# Fitting an antibody to the strands and helix of a DUF3298 protein

The surface this antibody covers runs from a group of strands, across a loop, and onto a helical stretch, with hydrophobic side chains bordered by charged ones. It belongs to a DUF3298 domain-containing protein from Bacteroidales. Every structure and binding effect described here is predicted by computation, and none is measured.

Target sequence: MNVPEQVKNEARPLIEQYGDSFDYLGNREGQEAYLFRFPDDATVGFPFLYLFKDGEAMEVTGPGVFDFIDLYTPGIEDADEVGVE

Starting antibody Fv: VH: QVQLQESGPGLVKPSETLSLTCTVSGGSISSGLWSWIRQPPGKGLEWIGYILGRFLDVYNPSLKSRVTISVDTAKNQFSLNLNSVTAADTAVYYCARDGYYDASGDYEWLVGDVWGQGTPVTVSS VL: DIVMTQSPLSLPVTPGEPASMSCRSSQSLLGRLDISKLDWYLQKPGQSPQLLIYLASNRASGVSDRFSGSGSGTNFTLKISRVEAEDVGVYYCMQSRQFPYTFGPGTKVDIK

The predicted pose of the binder on its target:
Amino acid sequence: MNVPEQVKNEARPLIEQYGDSFDYLGNREGQEAYLFRFPDDATVGFPFLYLFKDGEAMEVTGPGVFDFIDLYTPGIEDADEVGVE
Amino acid sequence: QVQLQESGPGLVKPSETLSLTCTVSGGSISSGLWSWIRQPPGKGLEWIGYILGRFLDVYNPSLKSRVTISVDTAKNQFSLNLNSVTAADTAVYYCARDGYYDASGDYEWLVGDVWGQGTPVTVSS
Amino acid sequence: DIVMTQSPLSLPVTPGEPASMSCRSSQSLLGRLDISKLDWYLQKPGQSPQLLIYLASNRASGVSDRFSGSGSGTNFTLKISRVEAEDVGVYYCMQSRQFPYTFGPGTKVDIK
Repeated sequence: MNVPEQVKNEARPLIEQYGDSFDYLGNREGQEAYLFRFPDDATVGFPFLYLFKDGEAMEVTGPGVFDFIDLYTPGIEDADEVGVE
Repeated sequence: QVQLQESGPGLVKPSETLSLTCTVSGGSISSGLWSWIRQPPGKGLEWIGYILGRFLDVYNPSLKSRVTISVDTAKNQFSLNLNSVTAADTAVYYCARDGYYDASGDYEWLVGDVWGQGTPVTVSS
Repeated sequence: DIVMTQSPLSLPVTPGEPASMSCRSSQSLLGRLDISKLDWYLQKPGQSPQLLIYLASNRASGVSDRFSGSGSGTNFTLKISRVEAEDVGVYYCMQSRQFPYTFGPGTKVDIK
């Protein structure tokens, strides 16, 4: 999967600790969403969502993140996994 | 402390475009979720849509074909454009904050925790 | 769309006494965290709405502890332990479980 470099830059601390594994959630009106995939043995809190549009990225996490994850309809058949909670 | 102020014309002719602006002070527009809500005379509240910074915009399906919300980061403002208005679009229009990011990037969910004063808009020939 | 209903639509109150009002939704408001996505707002006469209670039971900053929210899923209650004259206005519930966010019709609270 080709994750935009801007998303990787925003996720750098997680990538350095856990690796650079992401789930693609789809494209919504020109905005792509990527969900960071933690290793199965990691203890994690809320999901880490990365929005990407026009060469810029934004990290979204915390309890409200699920509302944004839920906005993405399946644009890719396997992009339906959400965070560990 | 974040404060919101609506501005725009109070009278719009049918079939034209209603354009409103909300000025955000005391916080960055890039770090919040910003919404428009309206209230027709003597009636309840209707959520029009929201925008997350300059990224994700979501609209009420009943208005989606006619509405756009946009952000001007340089002016710290977000705007509402509603095309092809009719008398049914007569209402007080509110801007509001529906959430924000703290310094850690955590999203704080507080829907409508700050509201503008509201601006009345009449659609009349 | 999730339909929100409120009862009573009109609630005359006596200062110093308790008051209670209810809100119901056409579908469950439980989110992924088992937190009900239900908020309460007060619109005082001539003013913008203001947030009172978020996520069913949490008081917003600066809101008097006379206000409390309870309930889960589809049935919610707002209580005022001792009504004051400043509590007059229309109380709206609103769901944020799914977009579009929808408001109830309001409970208008007036002094008898």

Numbering is sequential along each chain, and antibody residues are marked VH or VL. Each candidate is compared with the working design, the best so far, and its edits are kept only if it comes out ahead.

## The heavy-chain loops

What happens with VH L33P and L56A together? Both leucines rest on target F68, and VH L56, in CDR-H2, also touches target R28 and L71.

Result: The candidate underperforms in silico. The pose shifts, the proline makes no steady contact, and the alanine sits against target M58 and F68. Less hydrophobic coverage may be responsible, though either edit could be the cause.

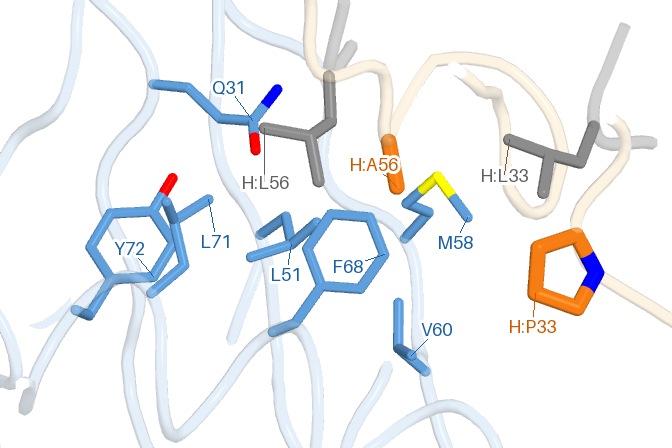
VH L33P and L56A near target M58, F68 and L71, with old side chains gray, new ones orange and target residues blue. Throughout, dashed lines are the polar contacts of just the one model drawn; the text counts only contacts that most of the models share.

How does CDR-H3 take VH G105T and D106S? The glycine has no steady contact, and the aspartate only grazes target T61.

Result: Predicted affinity is about unchanged. The threonine stays clear and the serine brushes target E59 and T61, so there seems little here to gain or lose.

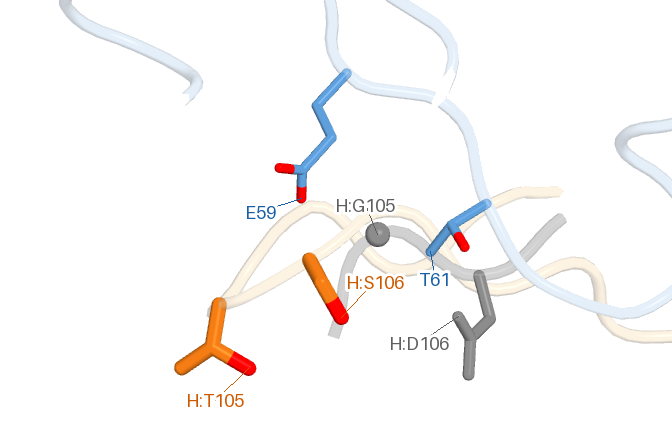
VH G105T and D106S beside target E59 and T61, with the old binder laid onto the new pose.

What does VH D57A do? This aspartate hydrogen-bonds through its backbone to target R28, while its negative charge lies near that of target E29.

Result: The edit is expected to reduce affinity. The alanine has no lasting contact, and the salt bridge from framework VH K64 to target E29 disappears. Since alanine has the same backbone, the aspartate side chain may help position the loop.

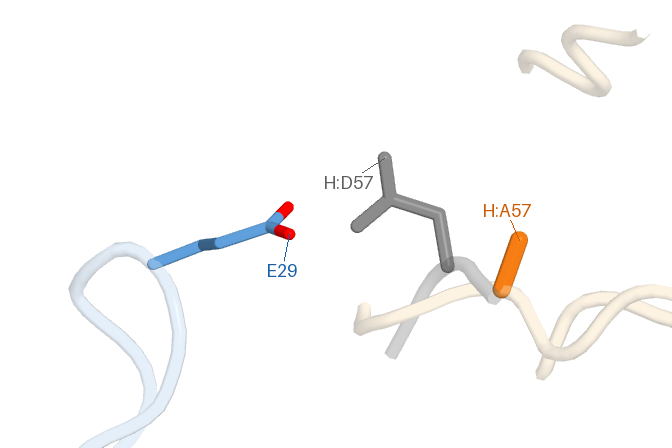
VH D57A near target E29.

How do VH Y50W and L56R fare? The tyrosine skims target F68 and L71, while the leucine lies against both and reaches target R28.

Result: The pair comes out behind in the prediction. The tryptophan meets target L71, but the arginine keeps to target R28 and Q31, and VH L33 loses target F68. CDR-H3 gains contacts, yet these apparently cannot offset the thinner hydrophobic packing. Neither edit is isolated.

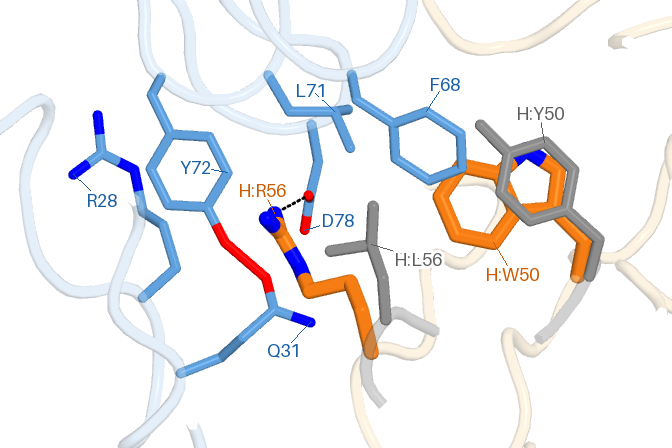
VH Y50W and L56R among target R28, Q31, F68 and L71.

## The light chain along the helix

Does side-chain shape matter in VL L33I? This CDR-L1 leucine touches target P63 and F66.

Result: The prediction is essentially level. Isoleucine gives up target P63 but holds F66, suggesting that either hydrophobic shape serves.

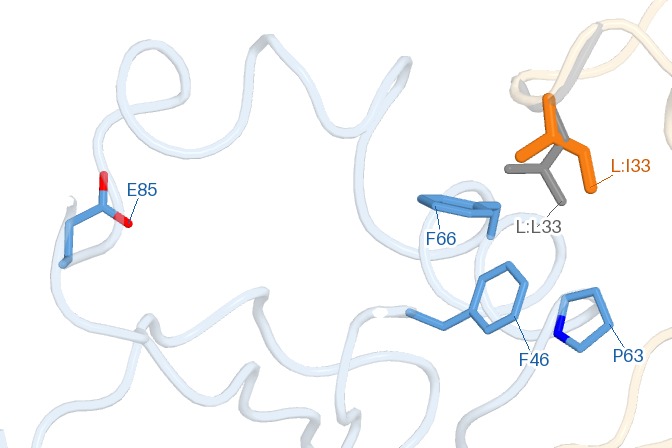
VL L33I near target P63 and F66.

What about VL R97K, in CDR-L3? The arginine makes only glancing contact with target D70.

Result: Expected affinity stays about the same. Lysine preserves the charge and finds no steady partner, probably a minor change at so loose a contact.

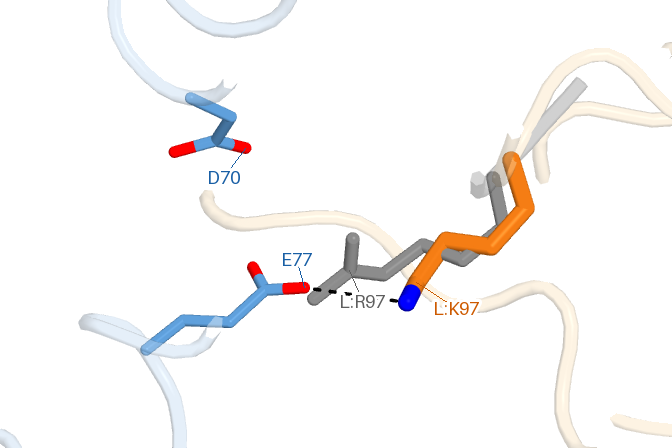
VL R97K near target D70 and E77.

## Around the hydrophobic patch

What does VH L56I do on its own? The leucine spans target R28, F68 and L71.

Result: The candidate performs comparably in silico. Isoleucine retains target F68 and L71, adds L51, and hydrogen-bonds through its backbone to target Q31, while VL L33 slips off target F66. Similar size and hydrophobicity likely explain the tolerance.

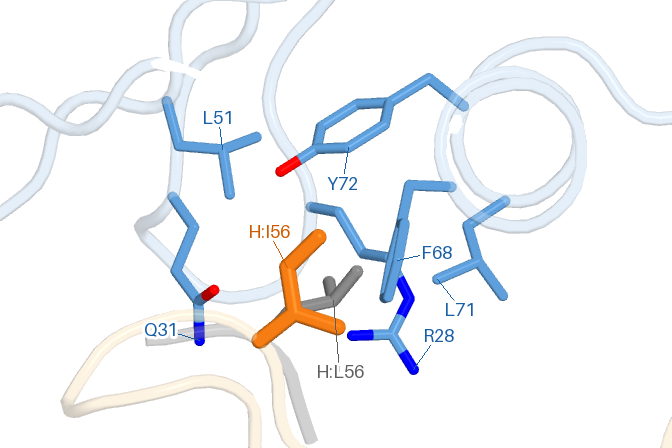
VH L56I among target Q31, L51, F68 and L71.

And VH L56K with Y101L? Here the same leucine changes along with a CDR-H3 tyrosine that rests on target M58.

Result: This candidate falls far behind in the prediction, with no reliable pose from which to read contacts. Placing a charge against hydrophobic residues is a plausible cause, but the tyrosine edit may contribute.

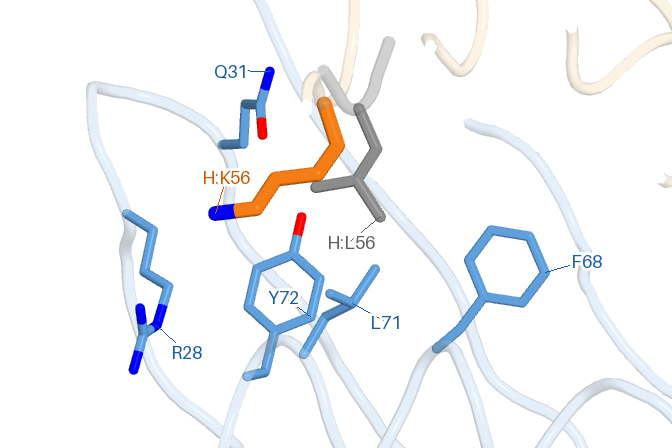
VH L56K with target R28, F68 and L71.

What follows from VH G112I? This CDR-H3 glycine has no steady contact with the target.

Result: The edit is expected to enhance affinity and enters the working design. The isoleucine also stays off the target, but nearby VH L110 now nestles against target G64, D67 and F68. Replacing flexible glycine with a branched residue may shape the loop to present that leucine.

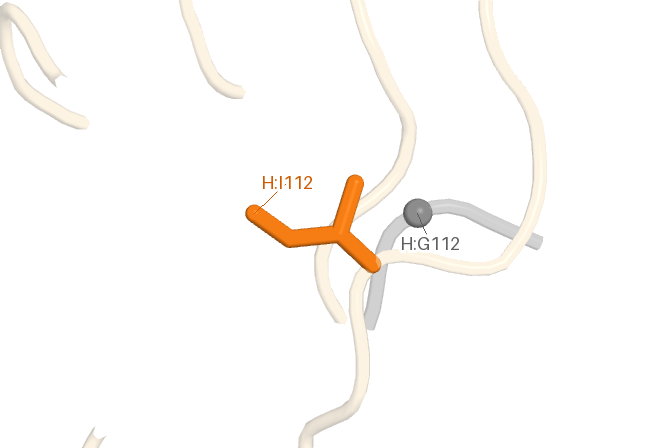
VH G112I, with no target residue close enough to be drawn.

How does VH F55I fare on the strands? In the working design, the phenylalanine covers target L51, E56, A57 and M58.

Result: It outperforms in silico and is carried forward. Isoleucine keeps all four partners, and neighboring VH L56 gains target Q31. The smaller side chain may let CDR-H2 settle more snugly.

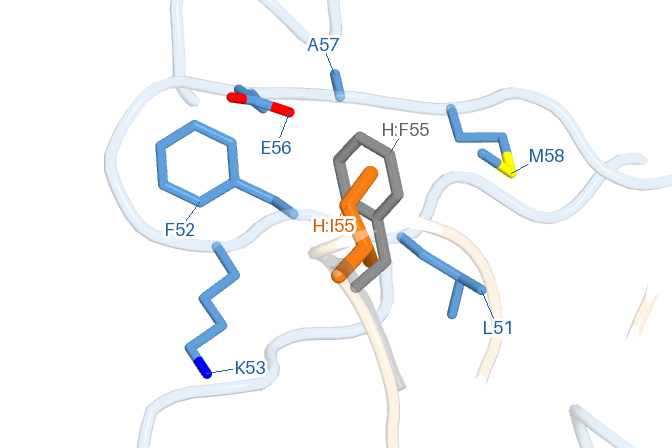
VH F55I against target L51, E56, A57 and M58.

What does VH Y50H change? The tyrosine lies at the fringe of target F68 and L71.

Result: The edit is expected to reduce affinity. Histidine makes no steady contact. In CDR-H3, VH D106 loses target T61 and G62 and VH Y107 loses target V60, though VH E108 gains target P63. Tyrosine may therefore support that loop indirectly.

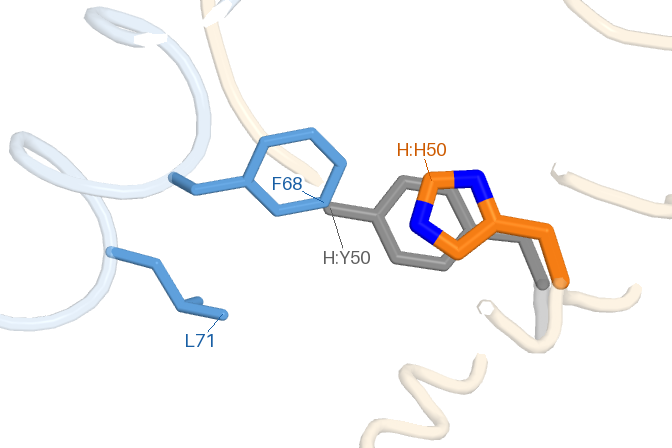
VH Y50H near target F68 and L71.

What if VH Y50H is paired with VL R32Q? The tyrosine skims target F68 and L71, while the arginine leans on target F66 and forms a salt bridge with D70.

Result: The pair underperforms in silico. Histidine grazes target F68, glutamine keeps F66, and VL R97 switches its salt bridge from target E77 to D70. Because VH Y50H also trails alone, the cost of losing the arginine is unclear.

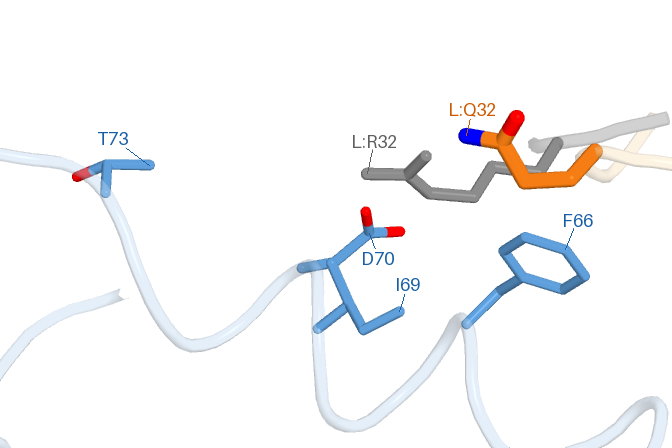
VL R32Q beside target F66 and D70.

## CDR-H3 and its neighbors

How do VH Y107F and VL F99V work together? The tyrosine touches target V60 and makes backbone-to-backbone hydrogen bonds with target T61 and G64. The light-chain phenylalanine rests on target L71.

Result: The candidate comes out ahead in the prediction, and both edits join the working design. VH F107 keeps those contacts and adds target F68, while VL V99 only brushes target L71. VH D57 loses its bond to target R28, and VH D106 leaves T61. Dropping the hydroxyl may suit the hydrophobic patch, but the credit cannot be divided between the edits.

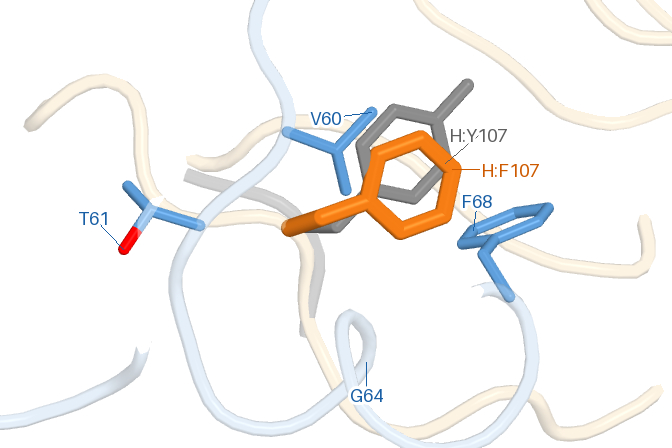
VH Y107F among target V60, T61, G64 and F68.

What comes of VH Y101D with D106G? The tyrosine now hydrogen-bonds to the backbone of target E59, and the aspartate touches target G62.

Result: Predicted affinity holds roughly steady. VH D101 has no stable contact, and VH G106 grazes target T61 and G62. VH F107 loses target F68 while VH W109 gains F66, so the changes may offset each other.

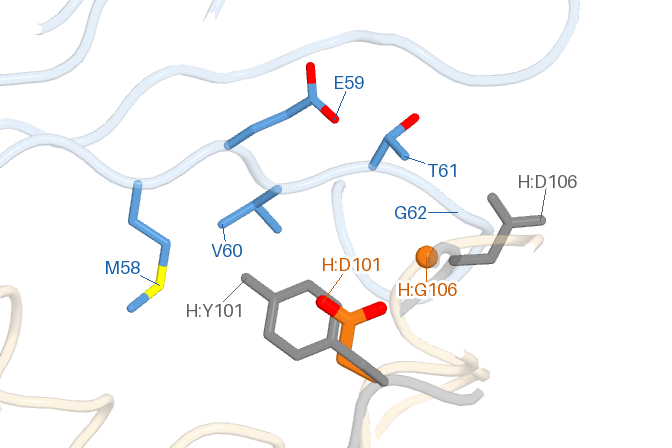
VH Y101D and D106G along target E59, T61 and G62.

How does CDR-H2 respond to VH L52V and L56V? The first leucine contacts target M58 and F68, and the second contacts target Q31, L51, F68 and L71.

Result: The pair is expected to reduce affinity. VH V52 keeps both partners, but VH V56 retains only target L51, while VH I55 picks up K53. Valine may be too short at position 56, although neither edit is tested alone.

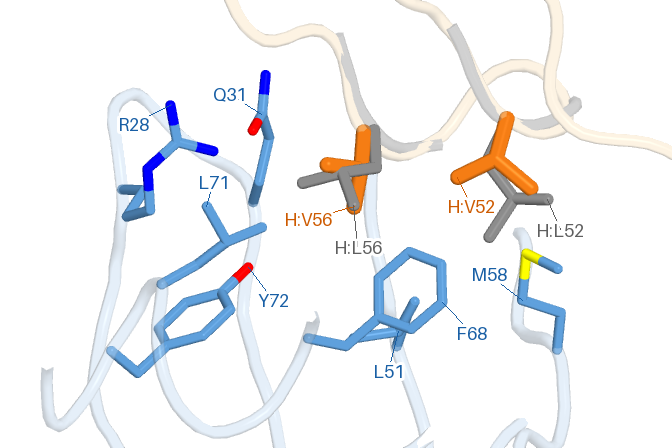
VH L52V and L56V near target L51, M58, F68 and L71.

## The whole interface

The best design carries VH F55I, Y107F and G112I with VL F99V. It comes out far ahead of the start in the prediction, with a confidently modelled interface.

Final sequences: VH: QVQLQESGPGLVKPSETLSLTCTVSGGSISSGLWSWIRQPPGKGLEWIGYILGRILDVYNPSLKSRVTISVDTAKNQFSLNLNSVTAADTAVYYCARDGYYDASGDFEWLVIDVWGQGTPVTVSS VL: DIVMTQSPLSLPVTPGEPASMSCRSSQSLLGRLDISKLDWYLQKPGQSPQLLIYLASNRASGVSDRFSGSGSGTNFTLKISRVEAEDVGVYYCMQSRQVPYTFGPGTKVDIK

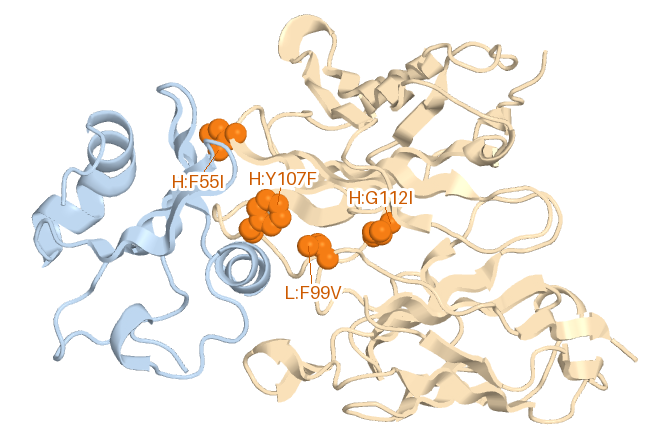
The final complex, with the target pale blue, the binder pale orange and side chains that differ from the start as orange spheres.

The predictions favor hydrophobic coverage of target F68 and its neighbors L51, M58, V60 and L71. VH L33, L52, L56, V58, F107 and L110 supply it, with isoleucine preferred to phenylalanine at VH 55. VH 56 accepts leucine or isoleucine, whereas every candidate with a smaller or charged residue there trails, always alongside a second edit.

CDR-H3 meets the backbone of target T61 and G64 through VH 107, and appears to benefit from isoleucine at VH 112. Around the rim, modelled salt bridges pair VH R54 and K64 with target E56 and E29, VL K37 with target D67, and VL R32 and R97 with target D70, though their individual value is not established. VL 33 can cover target F66 with leucine or isoleucine.

The predictions also favor keeping VH Y50 and D57. Histidine at the first and alanine at the second are best avoided, as each disturbs modelled contacts beyond its own position.